# Side-chain changes in a nanobody directed at NusB

The target was the transcription antitermination protein NusB from Mycoplasma: MSQTKSRMNVINVIYIAELTGEELTKFNIREDYDLSENELKALDWIIEKNLLLKKLITKFTKDSWKWERIAPLERAMLIFGAFELSFRDKKIVINEIVILAKKYIYEESYKFINAILDKVADYYESKKQN

The starting binder was this nanobody, numbered sequentially along its chain: QVQLVESGGGLVQAGGSLRLSCAASGFTFKYFLIAWYRQAPGKEREWVAAIIYSSNFKKYADSVKGRFTISRDNAKNTVYLQMNSLKPEDTAVYYCYVYVKRSYWGQGTQVTVSA

Structure prediction before any mutation:
Amino acid sequence: MSQTKSRMNVINVIYIAELTGEELTKFNIREDYDLSENELKALDWIIEKNLLLKKLITKFTKDSWKWERIAPLERAMLIFGAFELSFRDKKIVINEIVILAKKYIYEESYKFINAILDKVADYYESKKQN
Amino acid sequence: QVQLVESGGGLVQAGGSLRLSCAASGFTFKYFLIAWYRQAPGKEREWVAAIIYSSNFKKYADSVKGRFTISRDNAKNTVYLQMNSLKPEDTAVYYCYVYVKRSYWGQGTQVTVSA
Repeated sequence: MSQTKSRMNVINVIYIAELTGEELTKFNIREDYDLSENELKALDWIIEKNLLLKKLITKFTKDSWKWERIAPLERAMLIFGAFELSFRDKKIVINEIVILAKKYIYEESYKFINAILDKVADYYESKKQN
Repeated sequence: QVQLVESGGGLVQAGGSLRLSCAASGFTFKYFLIAWYRQAPGKEREWVAAIIYSSNFKKYADSVKGRFTISRDNAKNTVYLQMNSLKPEDTAVYYCYVYVKRSYWGQGTQVTVSA
């Protein structure tokens, strides 16, 4: 419950960036938002790896689904999910992000998020073998 | 049917204040980020401020930070833009914006700041 809210706090900052087009690097996350130390550390990592996270996600979108066609909140959830999958158990991460998607995103978009994050997780597992 | 209706625009002298309203309907207001954009004659539409309804997450464009305040009224499904210390360069049509499966824009409200 508190972890779910903490995830959403980070997602909300990413959401602002995805909707407005403002670069996360220009955000004053420590002064403008009341975020925990862990939330700030997560955003620092996401800011540093933002382009890599987006490139990874788009590897697994279908030809008809370009980044621009993905809703800004879905993009934010995918970015955060891809970040968290780099160090946390796949089942935990995907379950928590799907819970958030069901709550905040309408229709069956959680299935799209689940499918993409599943592929991101498989990618990370394949890198461990190398 | 997603609808956004802006109001509160007008003519004001430099240094003055105006308060814009964006009345929203047709979606679950509290879950979606609402943004203000503006478009001056001959220029591209630019982002001004954003707020996530279900939280106090806000952000401002550098050009308006410290002068403009975005806020919300949950009971009225309305987002406000309080514009203080207005300058002639703030002259524009101001639009409310939301993304719900696709982009939705209001019709806009004219703000004119005279010297």

Every structure and binding outcome described here came from computation, not experiment.

## 1. F32M, I52L and S55I

Against the starting design, the F32M/I52L/S55I variant lost on predicted affinity. Binder Ile52 had rested against target Asn12, Tyr15 and Ile16, whereas leucine kept only Asn12. The new Ile55 reached target Asn9, Asp34 and Leu35, and Met32 traded target Tyr106 for Tyr104. The binder shifted, however, and its Leu33 lost a backbone hydrogen bond to target Tyr15.

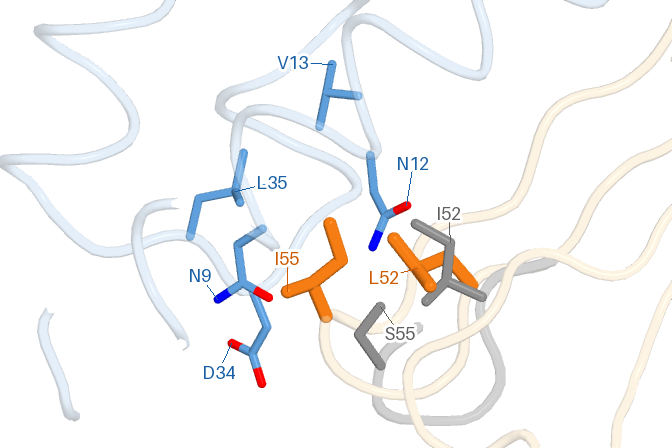
S55I and I52L near target Asn9, Asn12 and Leu35, with the old binder laid onto the new pose, old side chains gray, new ones orange and target residues blue. Only one of the repeated predictions is pictured each time, with dashes for its possible hydrogen bonds; the text counts only contacts that most of the models share.

## 2. L33F and Y97A

As a result of L33F and Y97A, much predicted affinity was lost. Phenylalanine kept binder Leu33's packing against target Tyr15 and Leu19, but not its Ile16 contact or hydrogen bond. Alanine fell short of target Leu19, which binder Tyr97 had covered. Both changes plausibly loosened the fit on this hydrophobic helix face.

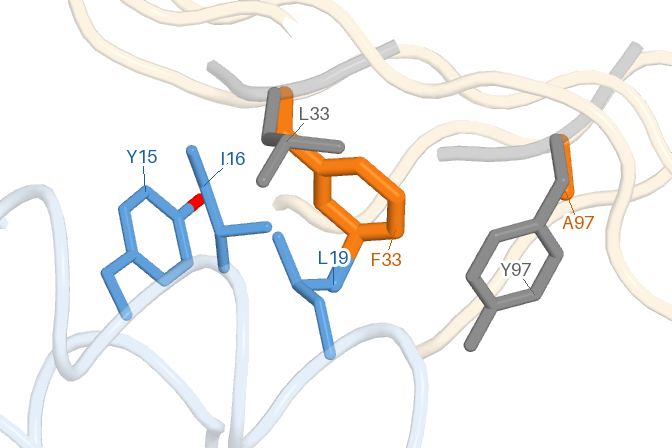
L33F and Y97A beside target Tyr15, Ile16 and Leu19.

## 3. Y31F and Y97K

The Y31F/Y97K variant showed poorer predicted binding than the starting design. Binder Phe31 met target Tyr104 as tyrosine had, but Lys97 gave up the contact with target Leu19. That loss was the likelier cause, since a flexible, charged side chain is a poor partner for leucine.

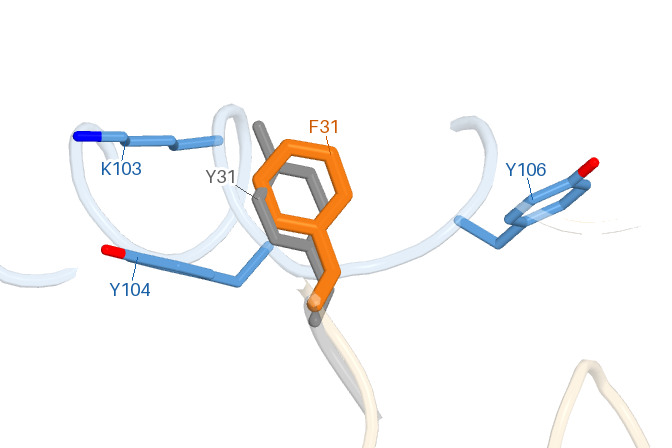
Y31F beside target Lys103, Tyr104 and Tyr106.

## 4. L33I, F57L and K59E

Following L33I, F57L and K59E, predicted affinity decreased sharply from that of the starting design. The variant could not be placed reliably on the target, so no new contacts explained the result. Binder Lys59 had lain against target Ile16, Glu22 and Phe27, where a glutamate might have been repelled by Glu22.

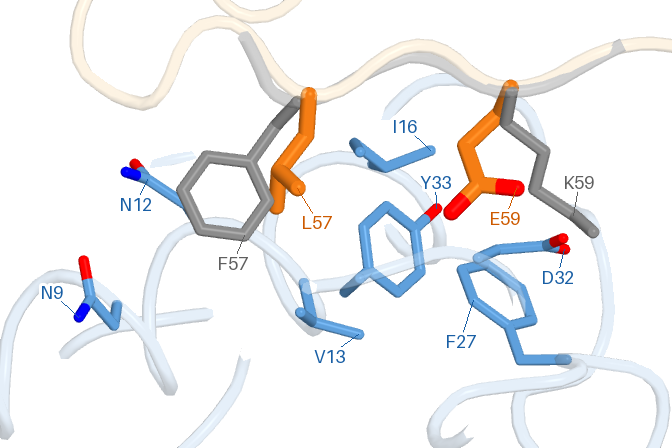
F57L and K59E laid onto the earlier design's pose, near target Val13, Ile16, Phe27 and Tyr33.

## 5. Y31S, F57I and Y99F

For the binder carrying Y31S, F57I and Y99F, modelled association was strongly disfavored relative to the start. Binder Ser31 and Phe99 kept their predecessors' partners. The Phe57 ring, however, had spanned target Asn9, Asn12, Val13, Tyr33 and Leu35, while isoleucine only grazed Asn12 and Ile16. The shorter, branched side chain probably lacked the necessary reach.

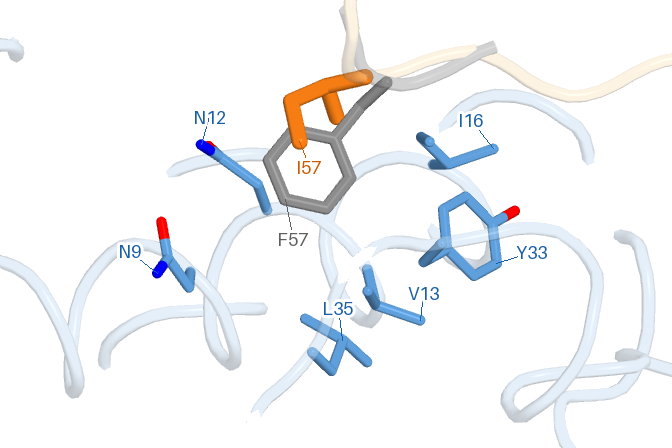
F57I among target Asn9, Asn12, Val13, Ile16, Tyr33 and Leu35.

## 6. S55A, F57L and Y99S

Against the starting design, the S55A/F57L/Y99S variant lost heavily on predicted affinity. Binder Leu57 picked up target Ile16 but left Asn9, Val13 and Leu35, and neighboring binder Lys58 lost its backbone hydrogen bond to target Tyr33. Ser99 merely brushed target Ala71 and Pro72, where tyrosine had packed. These losses apparently outweighed gains that included binder Ala55 meeting target Asn12.

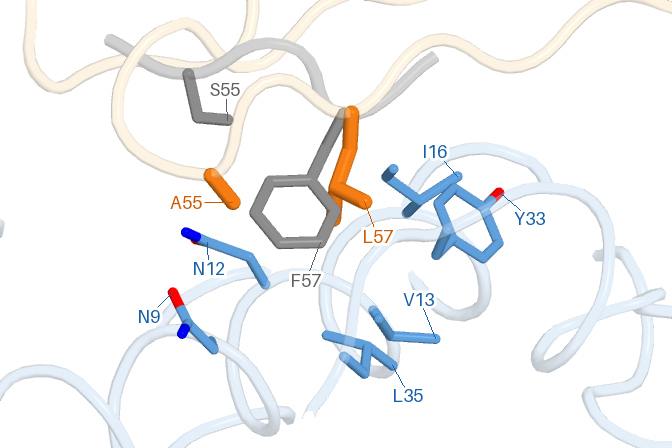
F57L and S55A near target Asn12, Ile16 and Tyr33.

## 7. T28Q and F57M

As a result of T28Q and F57M, predicted affinity was lost relative to the start. Binder Met57 retained the partners of phenylalanine, while Gln28 lost threonine's marginal touch on target Tyr106. The binder moved, and target Tyr15 lost its hydrogen bond to binder Leu33 and its packing with Ile52. Neither change could be blamed separately.

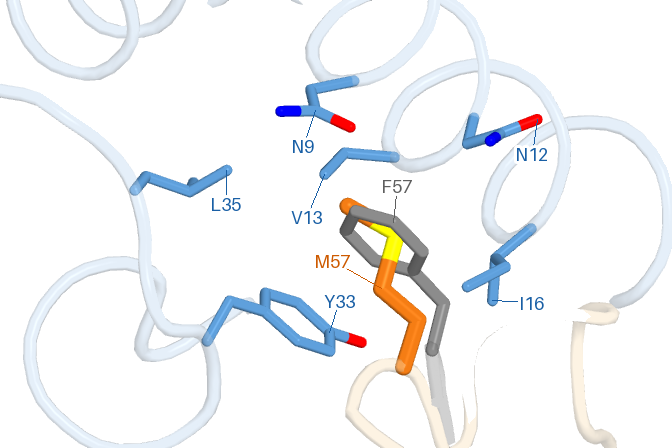
F57M among target Asn9, Asn12, Val13, Tyr33 and Leu35.

## 8. T28S, Y31F and K59T

The T28S/Y31F/K59T variant showed much poorer predicted binding than the start. Binder Ser28 made no lasting contact, and Phe31 stayed on target Tyr104. Thr59 kept target Ile16 and hydrogen-bonded to Tyr33, but left Glu22 and Phe27 as the binder shifted. Lysine's long chain and charged tip probably suited this partly hydrophobic, partly acidic patch better.

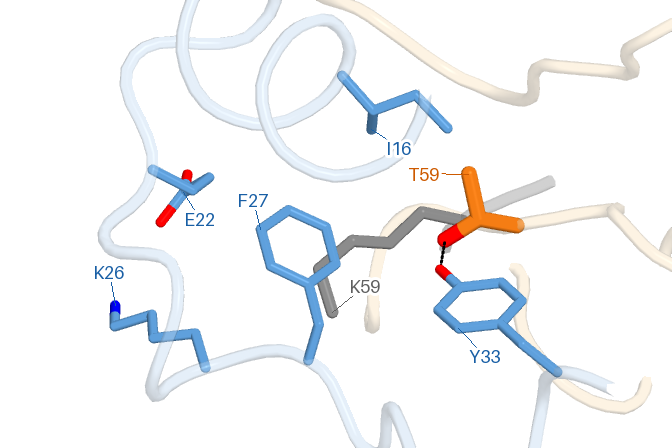
K59T near target Ile16, Glu22, Phe27 and Tyr33.

## 9. S55Y and F57W

Following S55Y and F57W, predicted affinity fell far below that of the starting design. Binder Tyr55 gained a hydrogen bond to target Asn9, but Trp57 lacked phenylalanine's contact with target Asn12. The binder also moved, losing contacts with target Tyr15 and Tyr106. Together, the larger rings may have been too bulky for the original fit.

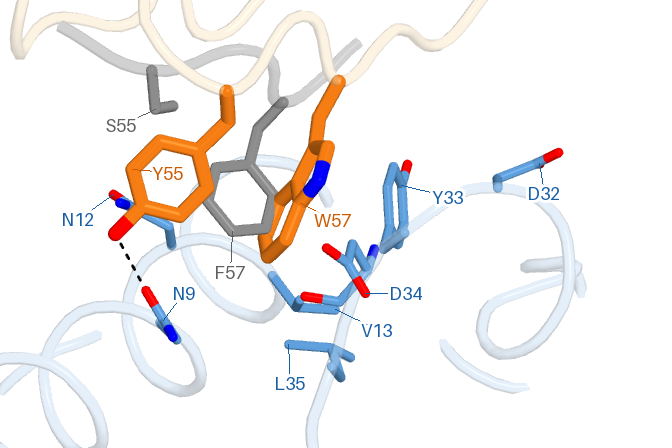
F57W and S55Y near target Asn9, Asn12, Tyr33 and Leu35.

## 10. F32L, F57M and Y99H

For the binder carrying F32L, F57M and Y99H, modelled association was favored over the start, and all three changes were carried forward. Binder Leu32 gave up target Tyr106 and only skimmed Tyr15. Met57 kept phenylalanine's partners except target Leu35, and His99 preserved ring packing against target Ala71 and Pro72. Binder Tyr31 added target Lys103, but the contacts did not clearly explain the gain.

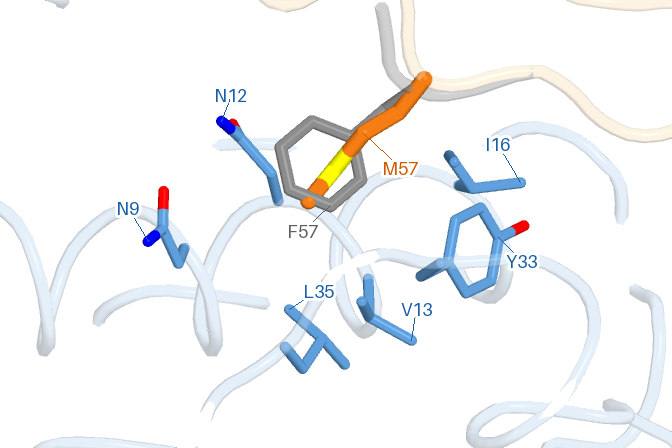
F57M beside target Asn9, Asn12, Val13, Tyr33 and Leu35.

## 11. S55T and V100S

Against the best design so far, the S55T/V100S variant won on predicted affinity, and both changes were kept. Both positions stayed peripheral, with binder Thr55 just touching target Asn12, and Ser100 grazing target Ala71 and now Tyr106. Elsewhere, the binder's framework Tyr37 gained a hydrogen bond to the backbone of target Leu19, suggesting an indirect benefit.

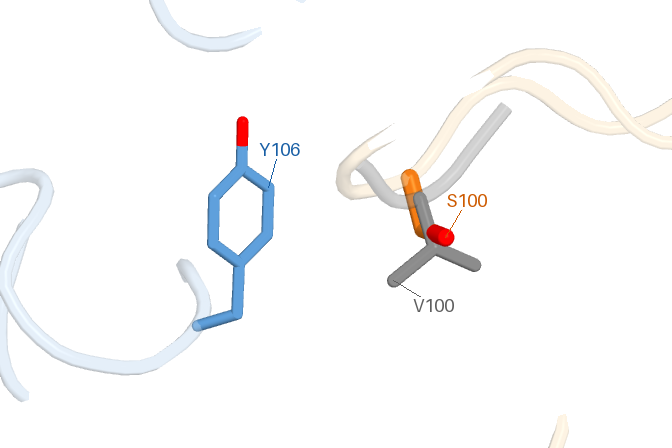
V100S beside target Tyr106.

## 12. Y31I and K101R

As a result of Y31I and K101R, predicted affinity was neither gained nor lost, so variant 11 remained the reference. Binder Ile31 left target Lys103 and Tyr104. Arg101 took over that packing and hydrogen-bonded to the target backbone at Ile105 and Tyr106, giving up lysine's salt bridge to target Glu107. The gains appeared to offset the losses, which included the hydrogen bonds of binder Leu33 and Tyr37.

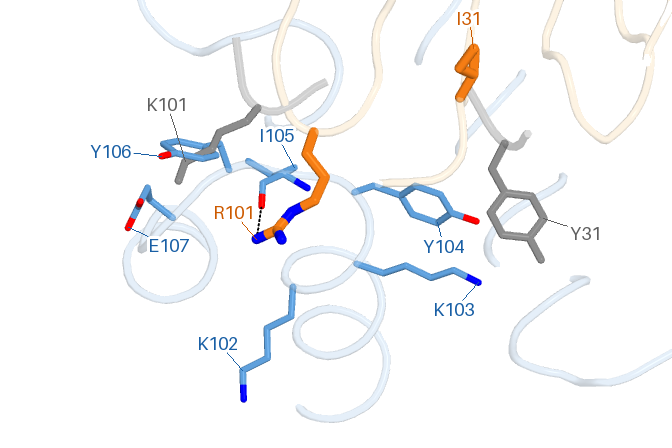
K101R and Y31I near target Lys103 through Glu107, with the old binder laid onto the new pose.

## 13. M57F and S100V

The M57F/S100V variant showed essentially unchanged predicted binding and was not kept. In a shifted pose, binder Phe57 exchanged target Asn12 for Phe27 and Ile29, while Val100 stayed peripheral. Both changes restored starting residues, so the pair of Met57 and Ser100 seemed unnecessary for the earlier gains.

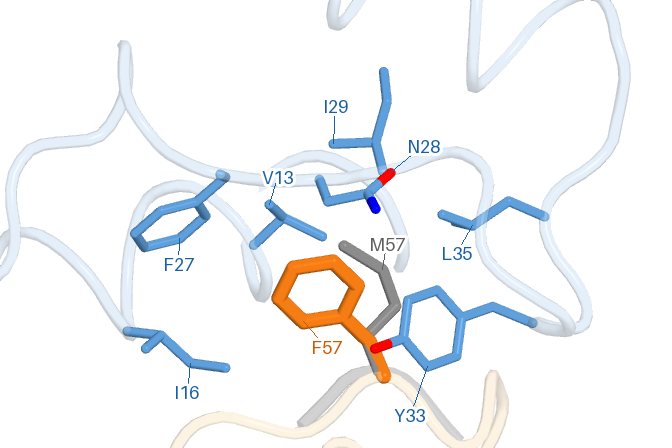
M57F near target Val13, Ile16, Phe27, Ile29 and Tyr33, with the old binder laid onto the new pose.

## 14. M57Y and K101G

Following M57Y and K101G, predicted affinity decreased steeply from that of the best design so far. Binder Tyr57 lacked methionine's contact with target Ile16. Gly101 lost the packing on target Tyr106 and the salt bridge to Glu107, and binder His99 left target Ala71 and Pro72. Glycine may have loosened the binder's CDR3 loop, although its effect was not isolated.

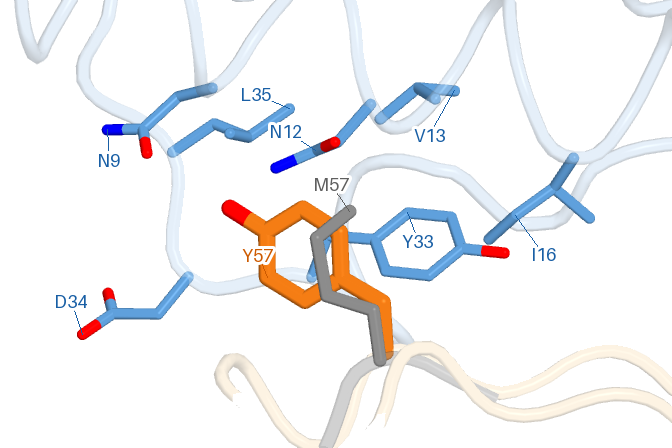
M57Y among target Asn12, Val13, Ile16 and Tyr33.

## 15. I52F and K59G

For the binder carrying I52F and K59G, modelled association was strongly disfavored relative to the best design so far. Binder Phe52 kept isoleucine's partners, but Gly59 had no side chain to offer target Ile16, Glu22 and Phe27, and the binder shifted. As in variant 8, removing the lysine was a likely cause.

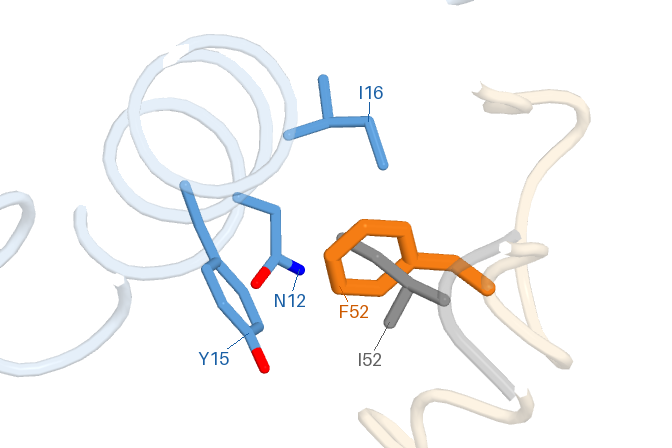
I52F beside target Asn12, Tyr15 and Ile16.

## 16. Y31L and A50L

Against the best design so far, the Y31L/A50L variant tied on predicted affinity and was set aside. Binder Leu31 left target Lys103 and Tyr104, while Leu50 reached target Ile16, which alanine had not. As the binder moved, its Leu32 gained target Met8, Tyr15 and Leu73. This hydrophobic packing may have compensated for the lost hydrogen bonds of binder Leu33 and Tyr37.

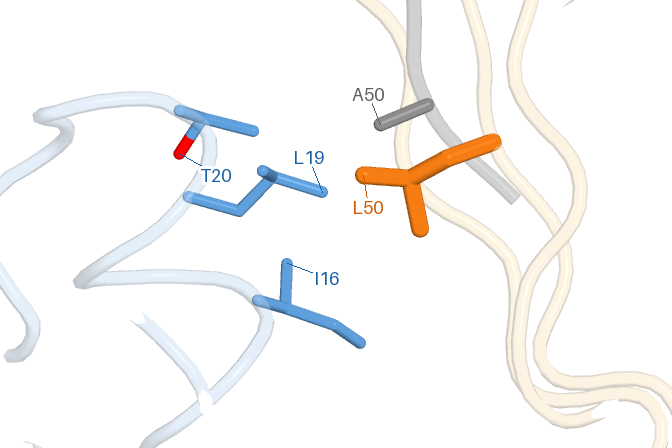
A50L near target Ile16, Leu19 and Thr20.

## 17. L33P and A35P

As a result of L33P and A35P, much predicted affinity was lost relative to the best design so far. Proline has no backbone amide hydrogen, which probably explained why binder Pro33 lost the hydrogen bond to target Tyr15. It also left target Ile16. Binder Pro35 packed against target Leu19, but binder Tyr37 and Tyr97 disengaged from it as the pose changed.

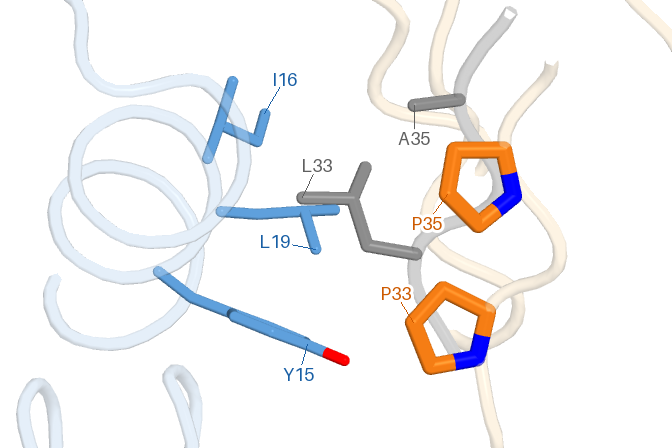
L33P and A35P beside target Tyr15, Ile16 and Leu19.

## What the predictions favored

The best design overall was variant 11, which carried F32L, S55T, F57M, Y99H and V100S and was predicted, with a confidently modelled interface, to bind far better than the start: QVQLVESGGGLVQAGGSLRLSCAASGFTFKYLLIAWYRQAPGKEREWVAAIIYSTNMKKYADSVKGRFTISRDNAKNTVYLQMNSLKPEDTAVYYCYVHSKRSYWGQGTQVTVSA

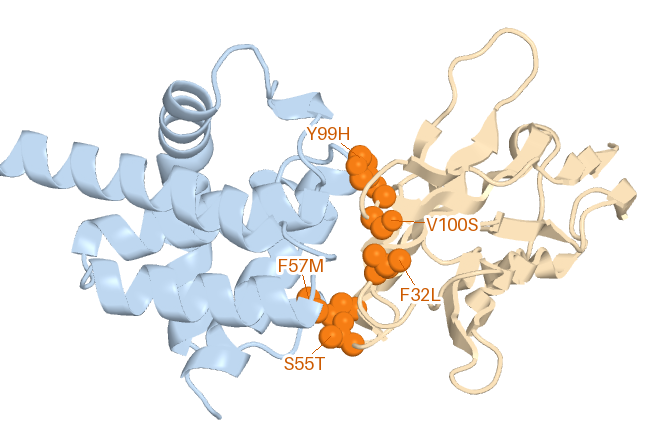
The final complex, with the target pale blue, the binder pale orange and side chains that differ from the start as orange spheres.

The predictions favored hydrophobic coverage of the target helix from Asn12 to Thr20, supplied by binder Leu33, Trp47, Ile52 and Tyr97. Binder position 57 did best with methionine or phenylalanine against target Val13 and Tyr33, and position 59 with lysine across target Ile16, Glu22 and Phe27. In CDR3, the better designs had histidine at 99 against target Ala71 and Pro72, and a long, basic side chain at 101. Hydrogen bonds from binder Leu33, Tyr37 and Lys58 supplemented this packing, although the first two, like Tyr31, could be given up when other contacts formed.

The predictions disfavored variants with branched or bulkier residues at binder position 57, short or acidic ones at 59, replacements of Leu33, Ile52 or Tyr97, serine at 99, glycine at 101, or prolines in CDR1. Because changes always came in combination, these preferences remained inferences, firmest where different variants disturbed the same position.